Changing a nanobody against a 2Fe-2S ferredoxin

The target is a 2Fe-2S ferredoxin from Alphaproteobacteria: MKIFAKDRDGKEIEIEGRDGWTIMEMLREAGLPITAECGGACACATCHVYIDPEWVEKLTPASDMEVDMLDMALAVEPNSRLSCQLTCSEELDGIKVTLAPE

The starting nanobody, numbered sequentially rather than by an antibody scheme: QVQLQQSGGGLVQAGGSLRLSCAASGRDFRILYTGWFRQAPGKEREFVGGISLIFDRTTYADSVRGRFTISRDDAKATVYLQMNSLKPEDTAVYYCATLISRDEDGTLVVRWIWGQGTQVTVSS

Co-folded model of the target and the binder:
């Protein structure tokens, strides 16, 4: 599956995802500046991304835990998600994400 | 283009050790991560362990933790899988897979390159 990412400077990155890995893990391993201080344990909001509007309704809804963590993030928008809570799968092929401002 | 060359497999008795190598060659790319995977006949490919070259972090599947160690030699662009205390259930074809990046006309393209596979057979 493929991930289309945009960093905070607008640079476009195409990433071949790996099934079972999180979007956060792929962004980090691809070298994008995503902090993920808790390592994907959903105990921080440092893996914050914006989901392209065409994809928002296709995703598994954020859990109560994710929503609570997002409340601690800056620049939260209706299309905000924690990328550690999104798992690479065939259903997400072509997903578009943008790193949130910090 | 980037190519991976694997080496170091073979036949070993239970309790023995083997060291697998995954050497990258090519130009105009950056190596980001190397993972080891294995596939036994009739089974799905499973993750064994990996190393992030960016974060200098290793991870291991529970089934091999404490027995397998991943290391690297950056000068040789090579990642190693040291397998100790081998068991018959470790018998599989082992693959290395390397996540690489290249800048392609202003777009950074990040993709997996797979090695050819190495047979490891552990006899009881």
């Amino acid at each position: 599956m493929k991930i289309f990412a945009k960093d905070r400077d607008g640079k476009e990155i195409e990433i071949e995802g790996r099934d079972g890995w999180t979007i956060m893990e792929m962004l980090r391993e691809a070298g994008l500046p995503i902090t993920a201080e808790c390592g994907g344990a959903c105990a921080c909001a440092t893996c914050h991304v914006y989901i392209d509007p065409e994809w928002v309704e296709k995703l598994t809804p954020a859990s109560d835990m994710e929503v609570d963590m997002l409340d601690m993030a800056l620049a939260v928008e209706p299309n905000s998600r924690l990328s550690c809570q999104l798992t690479c799968s065939e259903e997400l092929d072509g997903i578009k994400v943008t790193l949130a401002p910090e | 283009q980037v190519q991976l060359q694997q080496s170091g497999g073979g036949l070993v008795q239970a309790g023995g050790s083997l060291r697998l190598s995954c050497a990258a060659s090519g130009r105009d790319f950056r190596i980001l991560y190397t993972g080891w995977f294995r596939q036994a006949p009739g089974k799905e490919r499973e993750f064994v362990g990996g190393i992030s070259l960016i974060f200098d972090r290793t991870t291991y599947a529970d089934s091999v933790r404490g027995r397998f160690t991943i290391s690297r030699d950056d000068a040789k662009a090579t990642v190693y899988l040291q397998m100790n205390s081998l068991k018959p259930e470790d018998t599989a074809v082992y693959y290395c897979a390397t996540l690489i990046s290249r800048d392609e006309d202003g777009t950074l393209v990040v993709r997996w390159i797979w090695g050819q596979g190495t047979q490891v057979t552990v006899s009881s």

All structures and outcomes here are computed, not measured, with each effect reflecting a model's assessment of the predicted interface.

Q: In the binder's CDR2 loop, Ser52 hydrogen-bonds to the target's Glu29, and Phe55 rests against the target's Arg28. What happens on changing serine 52 to leucine and phenylalanine 55 to glycine?

A: The modelled interaction gets much weaker, and the binder cannot be placed reliably. Leucine cannot make serine's hydrogen bond and glycine has no side chain to cover Arg28, so either change could be responsible.

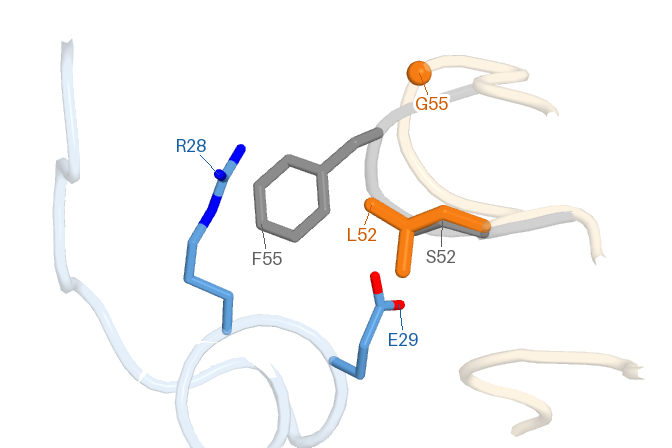
Serine 52 to leucine and phenylalanine 55 to glycine near target Arg28 and Glu29, overlaid on the earlier pose, with old side chains gray, new ones orange and target residues blue. Throughout, dashed lines are the polar contacts of just the one model drawn; the text counts only contacts that most of the models share.

Q: In the binder's CDR3, Leu108 pairs its backbone with target Glu12 and Glu14 and touches Ile13. Binder Trp112 hydrogen-bonds with target Glu16 and lies against it, Arg18, Trp21 and Met26. What about leucine 108 to alanine with tryptophan 112 to leucine?

A: This is expected to hurt badly, and no dependable pose emerges. Losing tryptophan's broad ring is a plausible cause, though the trial cannot separate the changes.

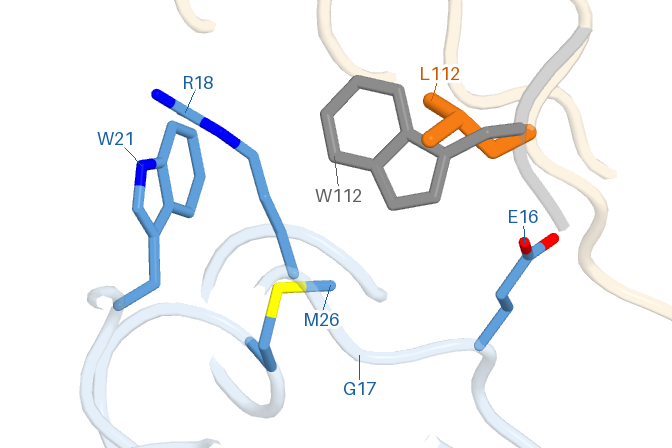
Tryptophan 112 to leucine, overlaid on the earlier pose, with target Glu16, Gly17, Arg18, Trp21 and Met26.

Q: Binder Thr107 touches target Glu12, while binder Val109 only grazes target Glu14. How does the design fare with threonine 107 to isoleucine and valine 109 to isoleucine?

A: It is more likely to bind, by the model, and becomes the best design so far. Ile107 reaches both Glu12 and Glu14, Ile109 settles against Glu14, and the backbone of binder Gly106 gains a hydrogen bond to target Lys11. Isoleucine suits an extended strand, and its extra carbon probably covers more of the glutamates' nonpolar stems. The credit belongs to the pair.

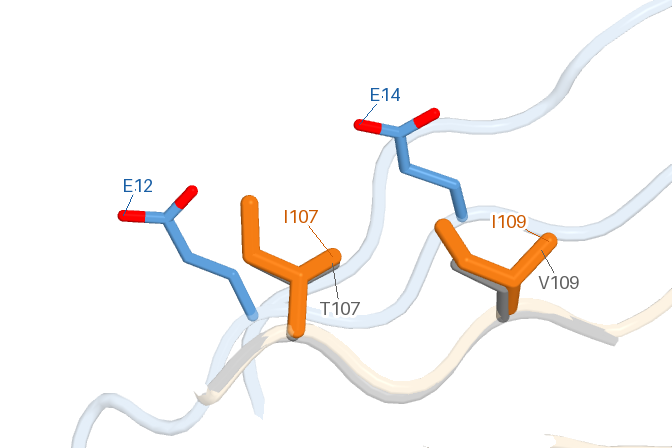
Threonine 107 to isoleucine and valine 109 to isoleucine, with target Glu12 and Glu14.

Q: Binder Leu108 still pairs with the backbone of target Glu12 and Glu14 and leans on Ile13. What does leucine 108 to serine do?

A: The modelled interaction stays about the same, and the change is not kept. Ser108 preserves the backbone pairing and the Ile13 contact. It adds a hydrogen bond to target Lys11, while binder Gly106 loses its own. This position seems to work mainly through its backbone, which casts more suspicion on the tryptophan change in the second trial.

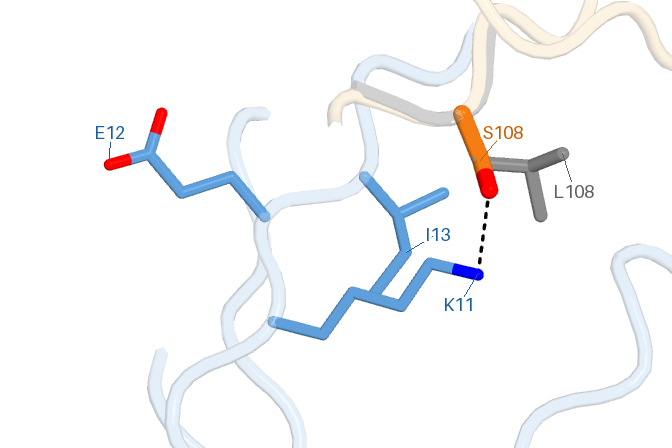
Leucine 108 to serine, with target Lys11, Glu12 and Ile13.

Q: Asp103 in the binder's CDR3 forms a salt bridge with target Lys11. What follows from aspartate 103 to glutamate, which keeps the charge on a longer side chain?

A: The change is expected to help, and it is carried forward. Yet Glu103 hardly reaches Lys11 in this structure. Binder Phe55 gains contact with target Glu29, but Gly106 loses its bond to Lys11, and Trp112 leaves target Trp21 and Met26. These contacts do not explain the improvement.

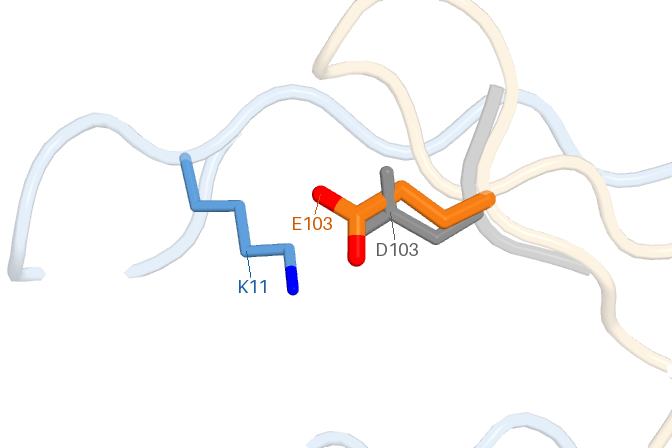
Aspartate 103 to glutamate, with target Lys11.

Q: Binder Ser52 hydrogen-bonds to target Glu29, and binder Gly106 just brushes target Glu12. What comes of serine 52 to arginine together with glycine 106 to histidine?

A: The modelled interaction gets weaker, so both are dropped. Arg52 forms a salt bridge with Glu29, but it also sits near the like charge of target Arg28, and binder Phe55 loses contact with both residues. His106 only skims target Lys11 and Glu12. Crowding and repulsion may outweigh the salt bridge, although replacing a flexible glycine could also carry a cost.

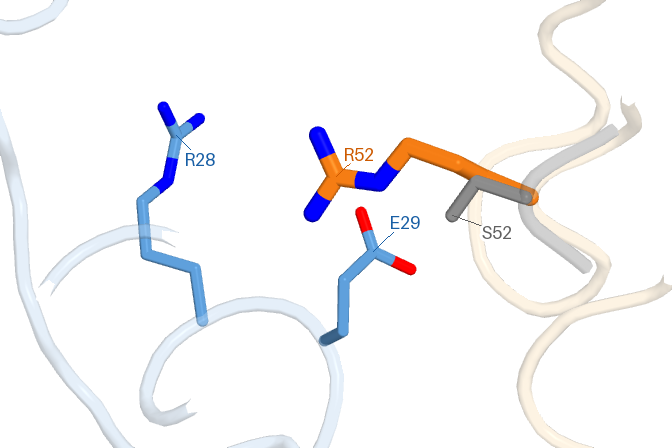
Serine 52 to arginine, with target Arg28 and Glu29.

Q: Tyr33 in the binder's CDR1 lies against target Trp21. Binder Trp112 hydrogen-bonds with target Glu16 and covers it and Arg18. How do tyrosine 33 to phenylalanine and tryptophan 112 to histidine turn out?

A: The variant is far less likely to bind, by the model. Phe33 touches target Glu29 instead of Trp21. His112 keeps tryptophan's contacts and adds hydrogen bonds to the Glu16 and Arg18 side chains. Elsewhere in the binder, Phe47 meets Trp21, Arg111 meets Glu16, and Phe55 leaves Glu29. The contacts give no clear reason for so large a loss, and added hydrogen bonds evidently guarantee nothing.

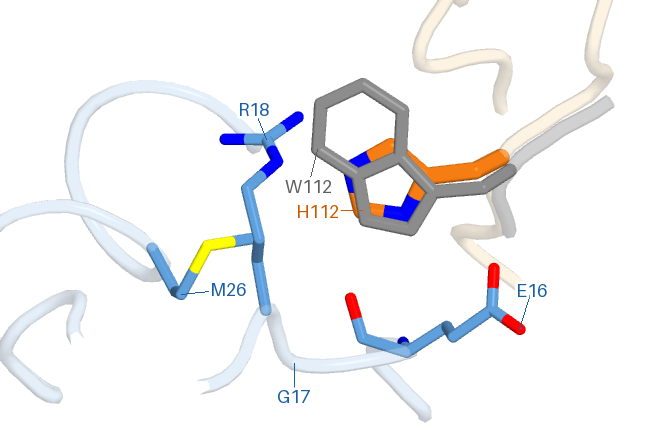
Tryptophan 112 to histidine, with target Glu16, Gly17, Arg18 and Met26.

Q: With binder Ser52 bonded to target Glu29, and binder Ile107 lying across target Glu12 and Glu14, what is the effect of serine 52 to histidine plus isoleucine 107 to leucine?

A: A much weaker modelled interaction results, with no trustworthy placement of the binder. Histidine may be too bulky for serine's spot, and leucine favors strands less than isoleucine does. This trial alone cannot apportion the loss.

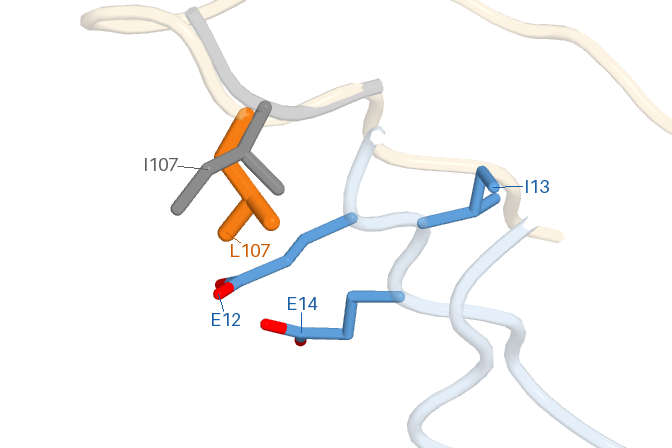
Isoleucine 107 to leucine, with target Glu12, Ile13 and Glu14.

Q: What if tryptophan 112 to histidine is made alone, replacing the binder ring that sits against target Glu16 and Arg18 and hydrogen-bonds with Glu16?

A: On its own, it is expected to hurt greatly, and the model finds no convincing pose. This change could therefore account for the seventh trial's loss without any contribution from Phe33. Histidine is aromatic and can donate a hydrogen bond, so tryptophan's larger nonpolar surface is probably what matters.

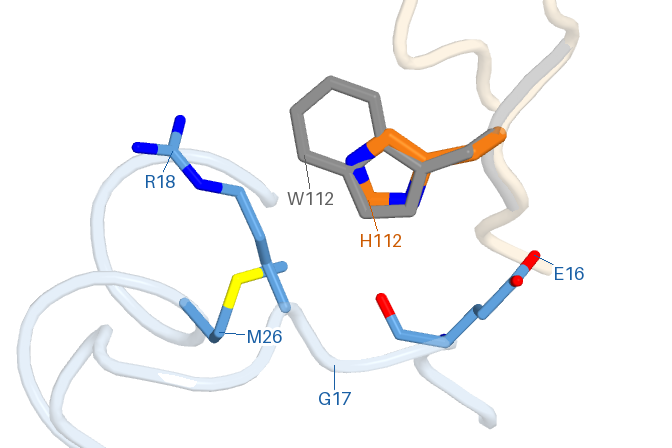
Tryptophan 112 to histidine, overlaid on the earlier pose, with target Glu16, Gly17, Arg18 and Met26.

Q: Binder Phe55 contacts target Arg28 and Glu29, and binder Trp112 contacts target Glu16 and Arg18. How about phenylalanine 55 to lysine with tryptophan 112 to methionine?

A: By the model, binding becomes far less likely, and the pose is uncertain. Lysine would bring positive charge near Arg28, while flexible methionine offers neither a flat ring nor a side-chain hydrogen bond donor. Either could contribute, though the result fits the other replacements of Trp112.

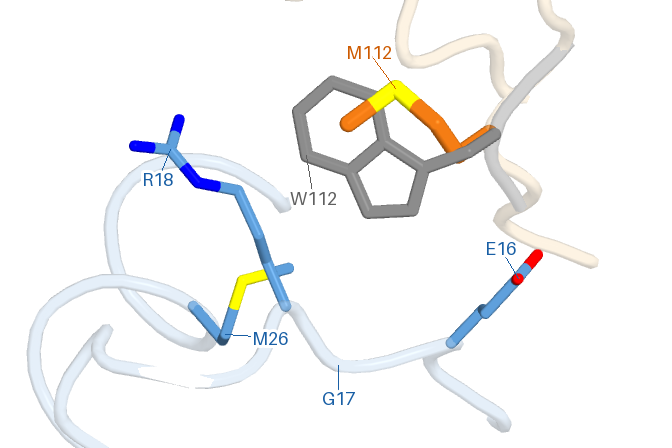
Tryptophan 112 to methionine, overlaid on the earlier pose, with target Glu16, Gly17, Arg18 and Met26.

Q: Arg57 in the binder's CDR2 sits close to target Arg28, which is also positive. What does arginine 57 to lysine bring?

A: It is expected to make little difference, so the best design so far keeps arginine. Lys57 has no consistent contact with the target. The closeness of the arginines apparently costs little, perhaps because water screens their charges.

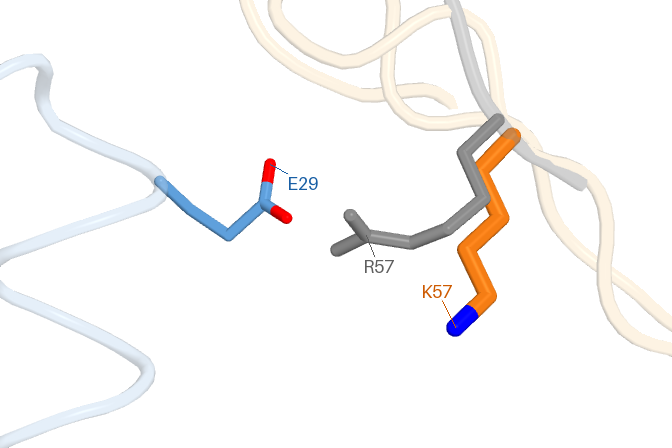
Arginine 57 to lysine, with target Glu29.

Q: Binder Phe55 rests on target Arg28 and Glu29. What happens with phenylalanine 55 to leucine?

A: The modelled interaction gets stronger, and this becomes the best design so far. Leu55 stays against Arg28 but no longer touches Glu29. An aromatic ring is thus unnecessary here. A smaller nonpolar side chain may fit arginine's stem more comfortably, though the contacts alone do not show why it does better.

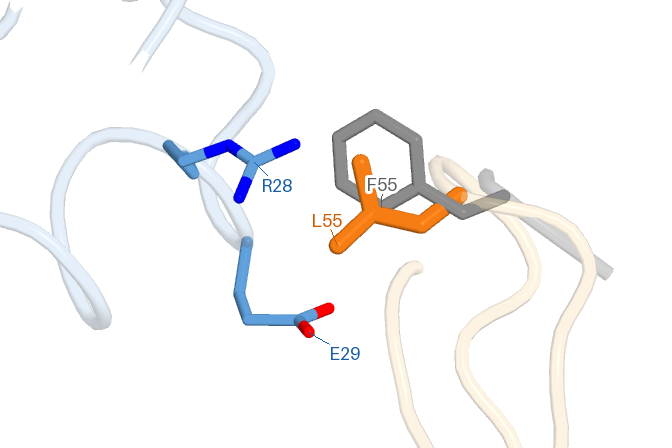
Phenylalanine 55 to leucine, with target Arg28 and Glu29.

Q: Binder Leu108 pairs with the backbone of target Glu12 and Glu14 and touches Ile13. Binder Val110 continues that pairing with Glu14 and Glu16, its side chain against target Ile15 and Ala30. What results from leucine 108 to phenylalanine and valine 110 to phenylalanine?

A: Together they are expected to hurt severely, leaving the binder without a credible pose. Backbone pairing needs the strands to lie close, and a bulky ring at either position might push them apart.

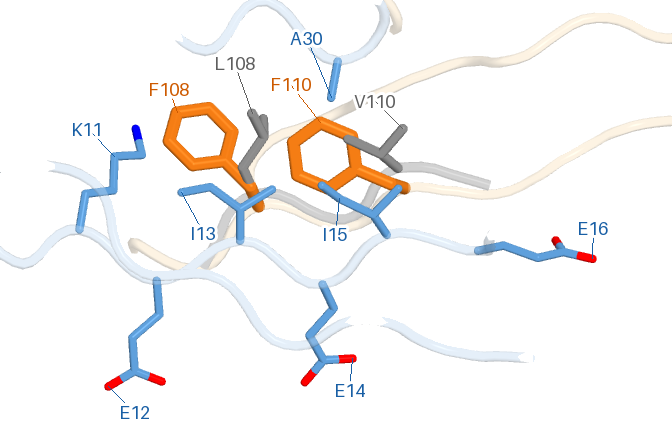
Leucine 108 to phenylalanine and valine 110 to phenylalanine, overlaid on the earlier pose, with target Lys11 through Glu16 and Ala30.

Q: Binder Tyr33 lies against target Trp21. How does tyrosine 33 to glutamate fare?

A: This design is much less likely to bind, by the model. Glu33 gives up Trp21 and sits near the negative charge of target Glu29. Binder Arg57 gains a salt bridge with Glu29, but binder Leu99 loses target Met26 and Trp112 loses Arg18. Trading an aromatic contact for repulsion probably unsettles the surrounding interface.

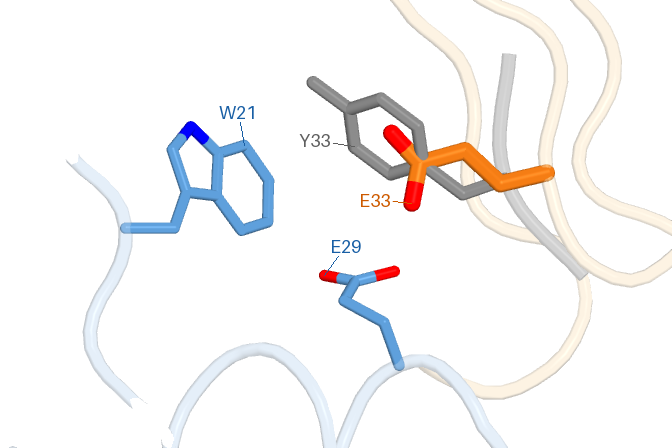
Tyrosine 33 to glutamate, with target Trp21 and Glu29.

Q: Binder Gly106 and Arg111 make only glancing contact with target Glu12 and Glu16, respectively. What is the outcome of glycine 106 to serine with arginine 111 to aspartate?

A: The modelled interaction weakens sharply, and no reliable complex is predicted. Aspartate would put negative charge beside an already acidic strand, and serine may restrict a bend that glycine allows. Neither is tested alone, but light contact clearly does not make a change safe.

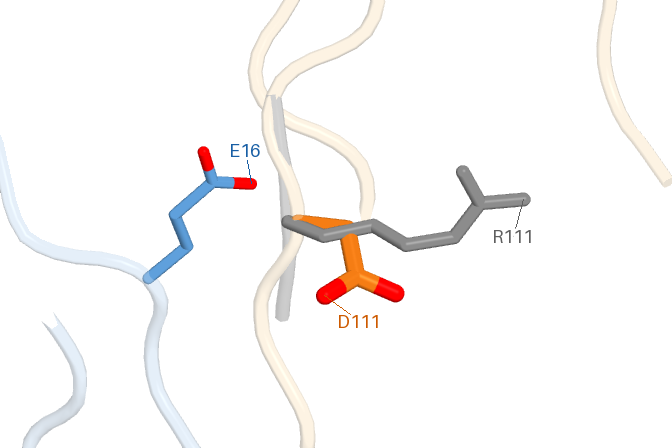
Arginine 111 to aspartate, overlaid on the earlier pose, with target Glu16.

Q: Binder Ser52 still hydrogen-bonds to target Glu29. What does serine 52 to histidine do by itself?

A: It is expected to hurt a great deal. His52 presses against Glu29 without making the hydrogen bond, so this change may also explain the eighth trial. Leucine, arginine and histidine all appear in poorer designs, suggesting that the position needs a small polar side chain.

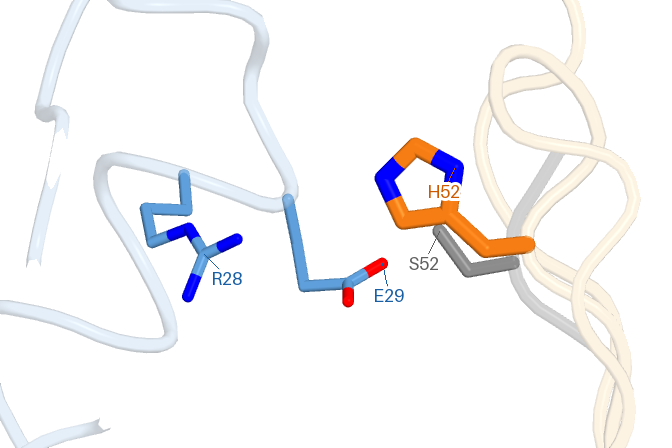
Serine 52 to histidine, with target Arg28 and Glu29.

The best design overall comes from the twelfth trial. It carries phenylalanine 55 to leucine, aspartate 103 to glutamate, threonine 107 to isoleucine and valine 109 to isoleucine. By the model, it is far more likely to bind than the starting nanobody, although confidence in its interface is only moderate. In this structure, binder Glu103 does form a salt bridge with target Lys11.

Its sequence is: QVQLQQSGGGLVQAGGSLRLSCAASGRDFRILYTGWFRQAPGKEREFVGGISLILDRTTYADSVRGRFTISRDDAKATVYLQMNSLKPEDTAVYYCATLISREEDGILIVRWIWGQGTQVTVSS

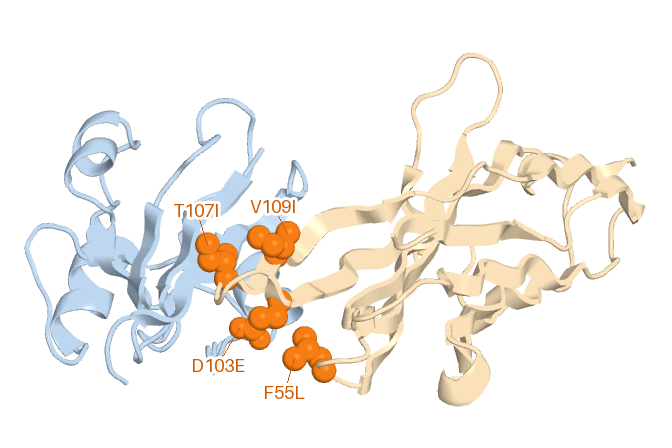
The final complex, with the target pale blue, the binder pale orange and side chains that differ from the start as orange spheres.

For this target, the predictions favor a CDR3 strand whose backbone pairs with target Glu12, Glu14 and Glu16 through binder positions 108 and 110. They favor isoleucines at 107 and 109 over the glutamate stems, tryptophan at 112 against Glu16 and Arg18, and glutamate at 103 near Lys11. Position 108 accepts leucine or serine, while compact valine at 110 sits against target Ile15 and Ala30.

Around the target's helix, they favor serine at binder position 52 for Glu29, leucine at 55 for Arg28, and tyrosine at 33 for nearby Trp21, with either arginine or lysine at 57. They argue against shrinking Trp112, enlarging Ser52 or putting an acid at 33. On the weaker evidence of paired changes, they also discourage bulky rings at 108 and 110, replacing Gly106, and an acid at 111.